# A nanobody meets a RelE/ParE family toxin

Our target is a type II toxin-antitoxin system toxin of the RelE/ParE family, from Paludibaculum.

Target sequence: MDFHFADRALERLYTHNEGASKYPAEVVRLFLRRVRHIESAQDIRDLRTPRSLHFEKLSGKLAGLCSLRLNDQCRLIFSEEETKAGKGIAIREISKHYGD

Starting nanobody, our first template: QVQLVESGGGLVQPGGSLRLSCVASGFTVRFYNMNWFRQAPGKEREFVAGVNWNNGATYYADSVKGRFTVSRDDAKNTVYLQMNSLKPEDTGVYYCKRELLLSGDDLWGQGTQVTVSS

This is the structural model for those sequences.
Amino acid sequence: MDFHFADRALERLYTHNEGASKYPAEVVRLFLRRVRHIESAQDIRDLRTPRSLHFEKLSGKLAGLCSLRLNDQCRLIFSEEETKAGKGIAIREISKHYGD
Amino acid sequence: QVQLVESGGGLVQPGGSLRLSCVASGFTVRFYNMNWFRQAPGKEREFVAGVNWNNGATYYADSVKGRFTVSRDDAKNTVYLQMNSLKPEDTGVYYCKRELLLSGDDLWGQGTQVTVSS
């Protein structure tokens, strides 16, 4: 599935493990795995269907955003985008709620 | 590197105008809520204006409504603050901020000085 990072720091975390010390090691591993799931997905349905991913469309002030679970405290935040090749994903942020 | 750089500040007389620019590097402004804050000497930073990423809605502090206009140029990856009818009370350092909705890990620029004085 087509995707890109709206933030170059997340791109470098995925491609070069750059900035990994900013996060708990578990969060980095799960981030890498979730991005690989997005990369290998044929379309958004491959992200919605697995219950373990906990795909959610967000609402209210968060309208337009979607999330996938990383762990009990953190989520990967993204949006669907229209591209020339069809629908893609813009990866936006890792949620801040990853412990105390 | 992910950063914000403000420019366009300066010294201006009351009733004058300035246009501030905030150029983003390392991320795409279109995907984030972008805000302007200001800080007068000895005071806390206060919200001035913002633009919502999703619907483009703009928001203003009551003290600047009708005088200031925030805008976003996606092609230039830049946010602007047009400031008209400037008052001495508008004096301060103006900061651009990228808001993260769920993490609160906001990104700030270094600021640009605006001085309104006769």

Every structure and every verdict on binding here comes from computation; nobody has measured any of it.

## The third loop and Tyr32

We begin in the binder's third loop, CDR3, with Ser103 to Ile. In the template, the backbone of Ser103 hydrogen-bonds to the target's Glu93, on a strand. Once Ser103 to Ile is in the sequence, affinity is predicted to be lower, so the template stays. The model finds no placement of Ile103 it can trust, so there are no new contacts to read. A likely reason is that a bulky, greasy side chain sits poorly beside a charged glutamate.

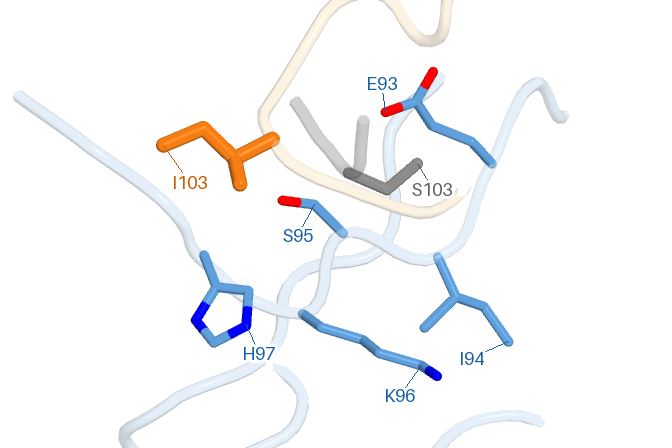
Ser103 to Ile, with the old side chain in gray, the new one in orange and target residues Glu93, Ile94, Ser95, Lys96 and His97 in blue. Only one of the repeated predictions is pictured each time, with dashes for its possible hydrogen bonds; the description keeps to bonds found in a majority of the models.

The next design carries two replacements, Tyr32 to Gly and Asp105 to Glu. Tyr32, in CDR1, packs on the target's Ala6 and uses its side chain to hydrogen-bond to the backbone of Arg92. Asp105, in CDR3, forms a salt bridge with the target's Lys22, on a helix. Our model suggests that the pair strongly hinders recognition of the target, and the template is kept. Neither new residue gets a reliable placement. Glycine gives up the whole tyrosine side chain, while glutamate at least keeps the negative charge, but this design cannot divide the blame.

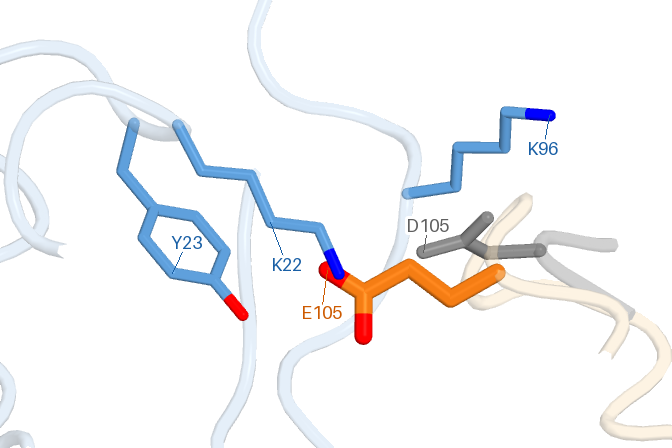
Asp105 to Glu, laid onto the earlier design's pose, with target residues Lys22, Tyr23 and Lys96.

Now Arg98 to Lys, also in CDR3. Arg98 forms a salt bridge with Asp7, in a loop of the target. The Arg98 to Lys variant: drop; it is predicted to bind the target worse. Lys98 has no dependable position in the model. Since lysine is positive too, charge alone is probably not enough here, and arginine's larger, more versatile head group may matter.

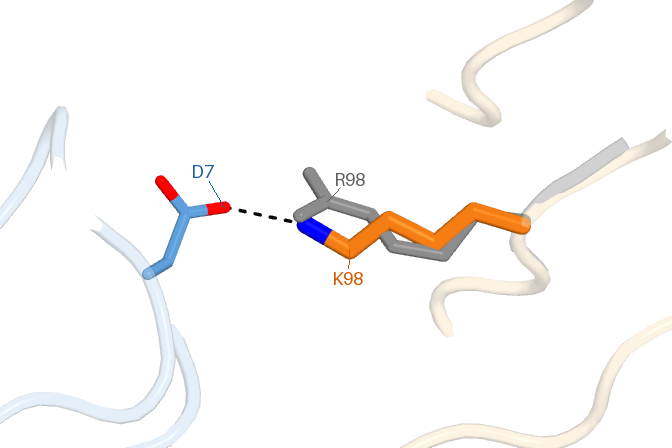
Arg98 to Lys, with target residue Asp7.

Back to CDR1 for Tyr32 to Glu, on its own this time. The tyrosine still packs on the target's Ala6 and bonds to the backbone of Arg92. Assuming the binder acquires Tyr32 to Glu, the complex with the target is expected to be far less stable, and the template stands. Glu32 cannot be placed with confidence. Glutamate lacks an aromatic ring to rest on Ala6, which probably contributes.

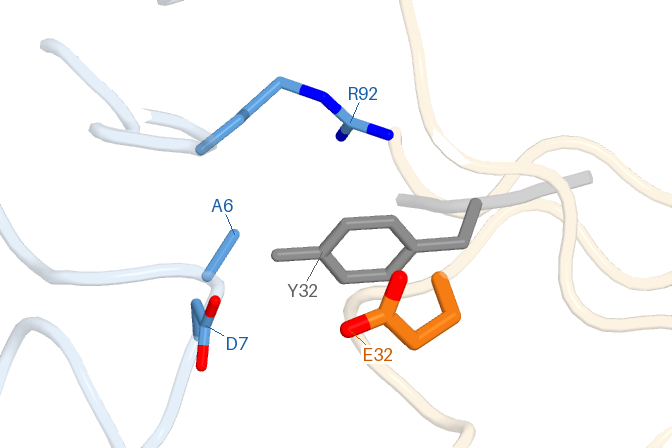
Tyr32 to Glu, with target residues Ala6, Asp7 and Arg92.

## The second loop and position 31

In CDR2 we make two replacements together, Trp53 to Phe and Asn54 to Leu. Trp53 packs on the target's Gly64, Leu65 and Arg92; the side chain of Asn54 hydrogen-bonds to the backbone of Ala63, in a target loop. Once both are in the sequence, affinity is predicted to be much lower, and the template does not change. The model commits to no pose for either residue. Leucine's side chain cannot hydrogen-bond, a plausible part of the trouble, though the two changes are not separated here.

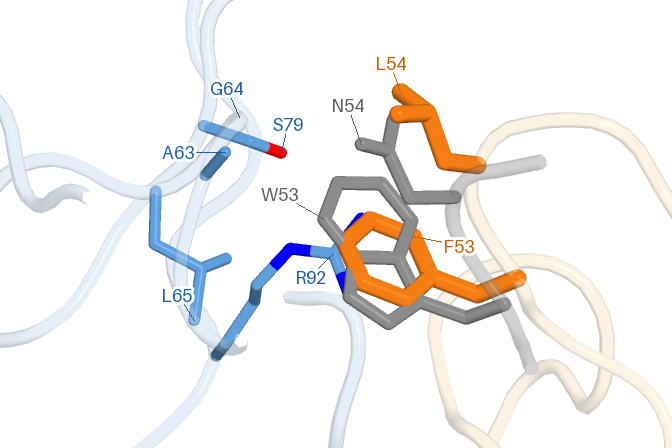
Trp53 to Phe and Asn54 to Leu, with target residues Ala63, Gly64, Leu65, Ser79 and Arg92.

In CDR1, the next design combines Thr28 to Asp with Phe31 to Tyr. Thr28 shares a backbone-to-backbone hydrogen bond with the target's Ala6. Phe31 packs on His4, Ala6, Glu81, Ala90 and Arg92, and its backbone bonds to Arg92. Our model suggests that the pair does not noticeably affect recognition of the target, so we keep the template. Asp28 retains the backbone bond. Tyr31 holds most of the old packing and adds hydrogen bonds to His4 and Glu81, while Asp105 loses its salt bridge with Lys22. Perhaps the polar gain and the lost charge pair offset each other.

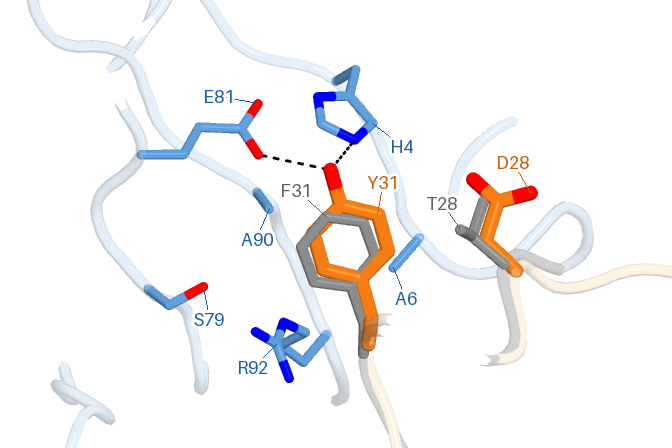
Phe31 to Tyr and Thr28 to Asp, with target residues His4, Ala6, Ser79, Glu81, Ala90 and Arg92.

Next, Trp53 to Phe alone. The tryptophan covers the target's Gly64, Leu65 and Arg92. The Trp53 to Phe variant: drop; it is predicted to bind the target worse. Phe53 touches the same three residues. Elsewhere, Tyr32 now packs on Arg92 and Leu102 on Ser95, while Phe27 comes away from Asp7. The contacts do not clearly explain the loss; phenylalanine's smaller aromatic surface is a reasonable guess.

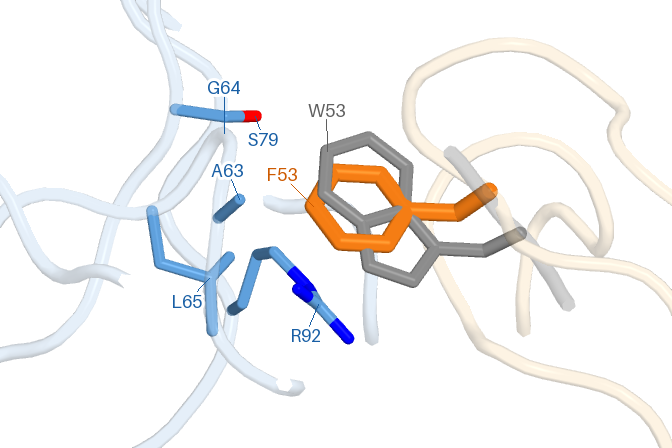
Trp53 to Phe, with target residues Ala63, Gly64, Leu65, Ser79 and Arg92.

Position 31 returns with Phe31 to Trp. The phenylalanine lies against the target's His4, Ala6, Glu81, Ala90 and Arg92, with a backbone bond to Arg92. Assuming the binder acquires Phe31 to Trp, the complex with the target is expected to be far more stable, and this design becomes the template. Trp31 keeps all those contacts and adds Ser79. The larger aromatic surface probably covers more of the strands.

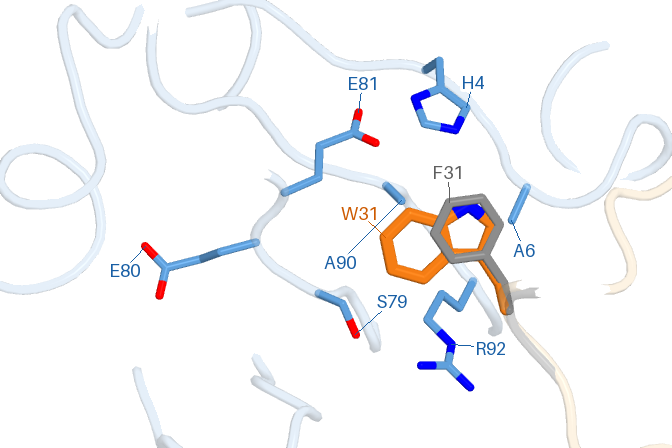
Phe31 to Trp, with target residues His4, Ala6, Ser79, Glu80, Glu81, Ala90 and Arg92.

## Trp53, Asp105 and their neighbours

From the Trp31 template, we try Trp53 to Met with Asp105 to Tyr. Trp53 packs as before on the target's Gly64, Leu65 and Arg92. Asp105 now pairs with Lys96, in a target loop, rather than Lys22. Once both replacements are in the sequence, affinity is predicted to be much lower; the Trp31 template remains. Neither newcomer has a settled pose. The design gives up both a broad aromatic ring and a negative charge, and it cannot tell us which costs more.

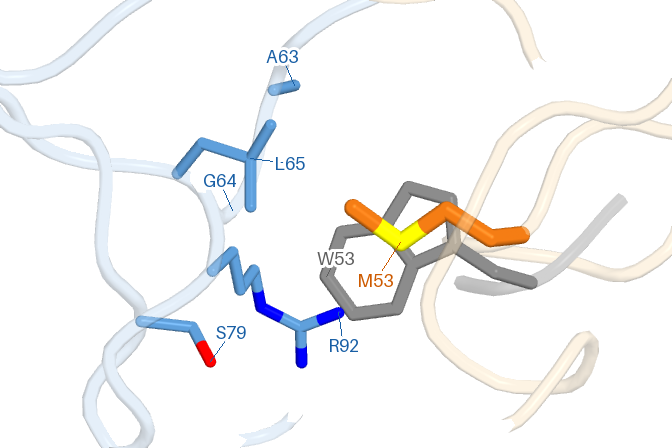
Trp53 to Met, with target residues Ala63, Gly64, Leu65, Ser79 and Arg92.

Asp105 to His tests that CDR3 position by itself, starting from the same salt bridge with the target's Lys96. Our model suggests that Asp105 to His hinders recognition of the target, and the template holds. His105 makes no lasting contact with the target. Histidine carries no negative charge to pair with a lysine, which likely explains the drop.

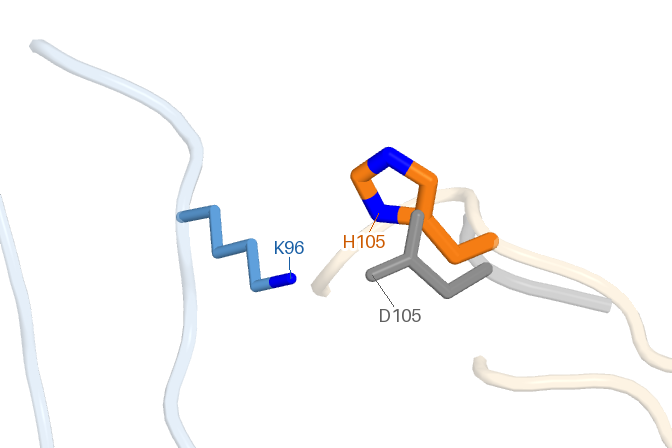
Asp105 to His, with target residue Lys96.

The next design joins Tyr32 to Asn and Trp53 to Tyr. Tyr32 packs on the target's Ala6 and bonds to the backbone of Arg92; Trp53 packs on Gly64, Leu65 and Arg92. The double variant: drop; it is predicted to bind the target far worse. Neither new side chain is placed convincingly. Asparagine is polar but has no ring, and tyrosine is smaller than tryptophan, so both sites lose aromatic surface. Their shares remain unknown.

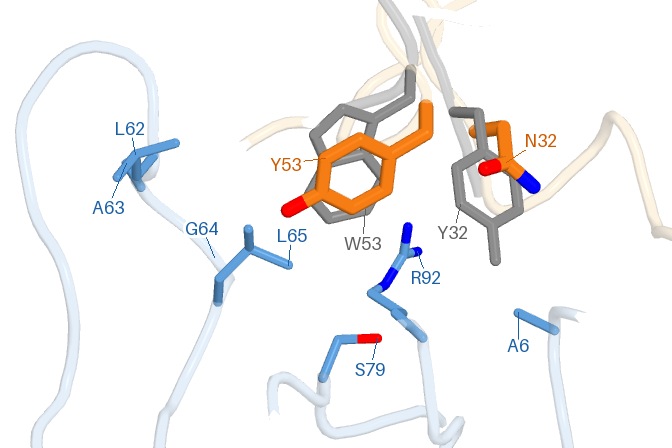
Trp53 to Tyr and Tyr32 to Asn, with target residues Ala6, Leu62, Ala63, Gly64, Leu65, Ser79 and Arg92.

Now Trp31 to Leu and Leu102 to Met. Trp31 spans the target's His4, Ala6, Ser79, Glu81, Ala90 and Arg92. Leu102, in CDR3, packs on Leu62 and Ile77, with a backbone bond to Glu93. Assuming the binder acquires both, the complex with the target is expected to be less stable, and the template stays. Leu31 keeps its backbone bond but packs only on Ala6 and Arg92. Met102 makes just faint contact around Leu62, Glu93 and the Ser95 to His97 loop. Leu101 gains a backbone bond to Glu93, and Asp105 loses Lys96. Leucine's smaller, non-aromatic side chain plausibly accounts for the shrunken packing at position 31, but not necessarily for the whole result.

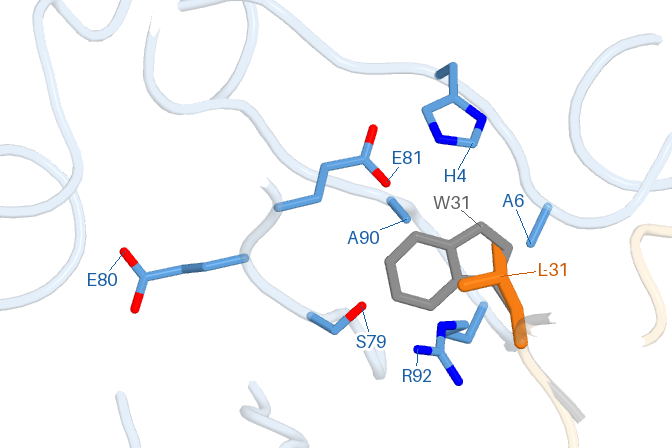
Trp31 to Leu, with target residues His4, Ala6, Ser79, Glu80, Glu81, Ala90 and Arg92.

## Along the first and third loops

In CDR3, Leu100 to Phe alters a residue that packs on the target's Glu93. Once Leu100 to Phe is in the sequence, affinity is predicted to be much lower, so the template is unchanged. Phe100 still packs on Glu93, but Asp105 loses its salt bridge with Lys96. That loss may contribute, perhaps because the bulkier ring disturbs the loop, though the contacts hardly account for so large a fall.

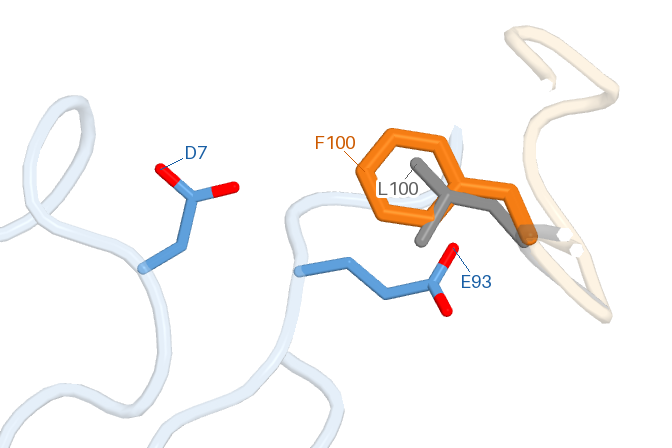
Leu100 to Phe, with target residues Asp7 and Glu93.

Two replacements follow, Thr28 to Asn and Asp105 to Lys. Thr28 shares its backbone bond with the target's Ala6, and Asp105 pairs with Lys96. Our model suggests that together they strongly hinder recognition of the target; the template is retained. Asn28 keeps the backbone bond, but Lys105 finds no stable partner. Trp31 also loses Arg92, and Asn54 its bond to Ala63. Putting a positive lysine where a negative charge met Lys96 probably hurts, though Asn28 has not been cleared.

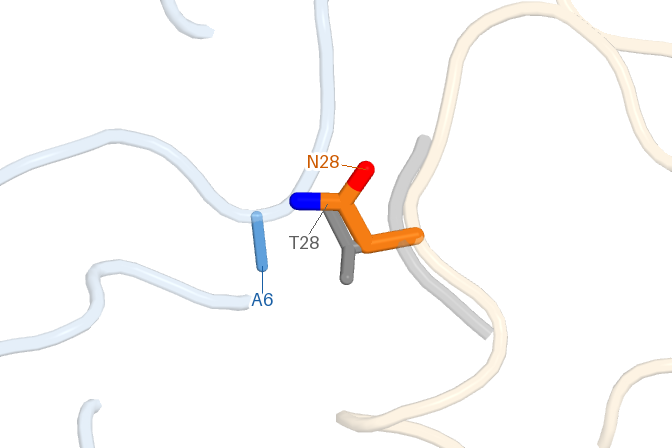
Thr28 to Asn, with target residue Ala6.

The next pair is Gly26 to Met and Leu102 to Phe. Gly26, in CDR1, shares a backbone-to-backbone hydrogen bond with Arg8, on a target helix. Leu102 packs on the target's Leu62 and Ile77 and bonds to Glu93 through its backbone. The double variant: keeper; it is predicted to bind the target better, and becomes the template. Met26 keeps its bond and also packs on Arg8. Phe102 reaches Leu58, Leu62, Leu65, Ile77, Glu93, Ser95 and Tyr98, keeps the Glu93 bond and adds backbone bonds with Lys96 and His97. Ser103 now packs on Lys96, while Leu101 leaves Leu62. A large aromatic side chain suits this largely greasy patch, but the gain belongs to the pair.

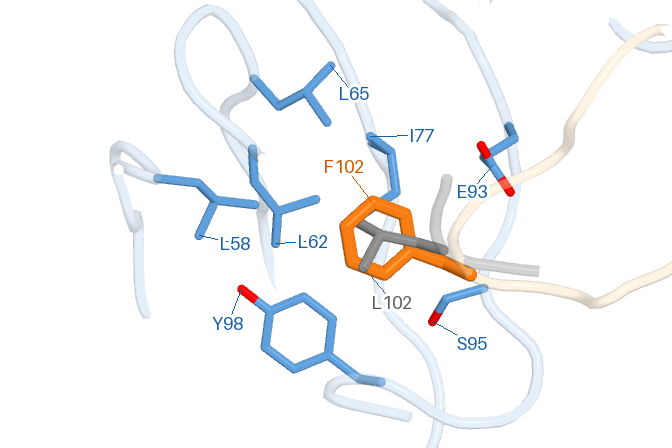
Leu102 to Phe, with target residues Leu58, Leu62, Leu65, Ile77, Glu93, Ser95 and Tyr98.

Asn54 to Val isolates the CDR2 position whose side chain bonds to the backbone of the target's Ala63. Assuming the binder acquires Asn54 to Val, the complex with the target is expected to be far less stable, and the template is kept. Val54 only grazes Ala63. Valine's side chain has no polar group to replace the lost hydrogen bond, the likeliest reason for the fall.

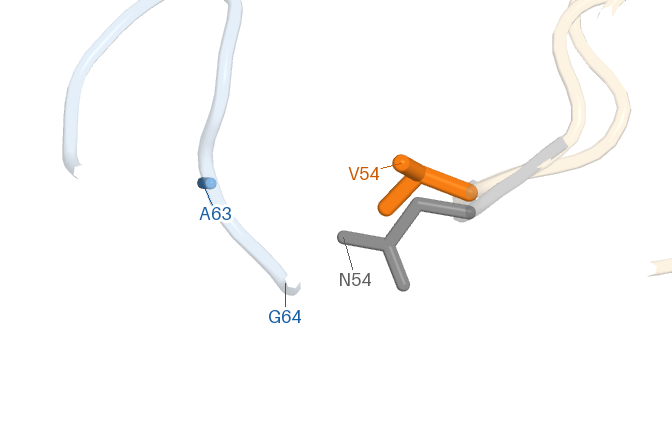
Asn54 to Val, with target residues Ala63 and Gly64.

Finally, Met26 to Val and Phe102 to Met. Met26 bonds to and packs on the target's Arg8; Phe102 fills the patch from Leu58 to Tyr98 and makes backbone bonds to Glu93, Lys96 and His97. Once both are in the sequence, affinity is predicted to be lower, and the template survives. Val26 keeps the backbone bond but not the packing. Met102 touches the same patch and keeps the Glu93 bond, but loses those with Lys96 and His97. Leu101 gains packing on Leu62 and Leu65, and Ser103 a hydrogen bond to Glu93, without making up the difference. Smaller or non-aromatic side chains probably serve these sites less well, though the shares are unresolved.

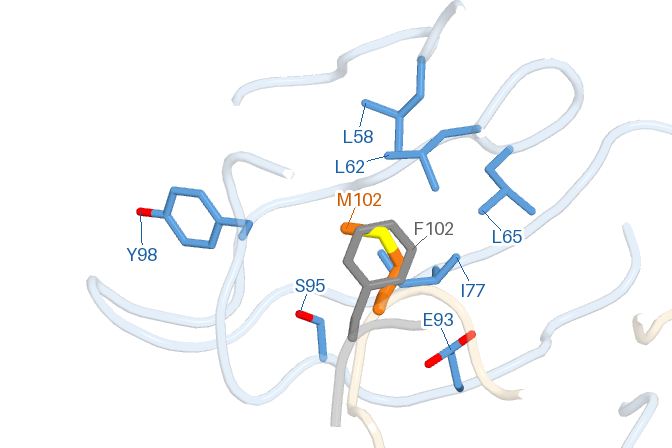
Phe102 to Met, with target residues Leu58, Leu62, Leu65, Ile77, Glu93, Ser95 and Tyr98.

The best design overall is therefore the one with Met26, Trp31 and Phe102, predicted to bind far better than the starting nanobody.

Final nanobody: QVQLVESGGGLVQPGGSLRLSCVASMFTVRWYNMNWFRQAPGKEREFVAGVNWNNGATYYADSVKGRFTVSRDDAKNTVYLQMNSLKPEDTGVYYCKRELLFSGDDLWGQGTQVTVSS

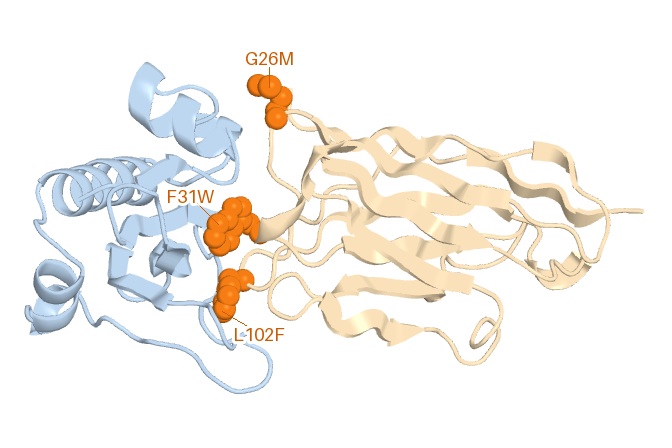
The whole final complex, with the target in pale blue, the binder in pale orange and the side chains that differ from the start as orange spheres.

## What this target wants from a binder

The predictions favor broad aromatic side chains on the target's strands and nearby loops. Position 31 is the clearest case: Trp beats Phe on its own, Tyr merely matched Phe alongside another change, and Leu came with a loss in a pair. Keep Trp53, since even Phe costs affinity in the model, and keep Tyr32, since Glu alone is very costly. Phe102 looks like a good fit for the greasy patch around Leu62 and Ile77, and Met26 may help against Arg8, but their gain was only seen together.

Polar and charged partners need equal care. Position 54 wants Asn, whose side chain reaches the backbone of Ala63; greasy replacements do badly. Position 98 wants Arg facing Asp7, and Lys is not an adequate stand-in. Position 105 wants a negative charge near Lys22 and Lys96: His alone does worse, and Lys or Tyr appear only in pairs that fail. Glu there remains unsettled, having been tried only beside a damaging change at Tyr32.

Around Glu93, the model prefers Leu100 to the bulkier Phe and Ser103 to the greasy Ile. Thr28 is an open question, because its backbone bond to Ala6 survives both replacements and neither was tested alone. Above all, avoid assuming that a larger ring always helps, or that a preserved contact means preserved binding: Phe100 and Phe53 both keep their contacts and are still predicted to do worse.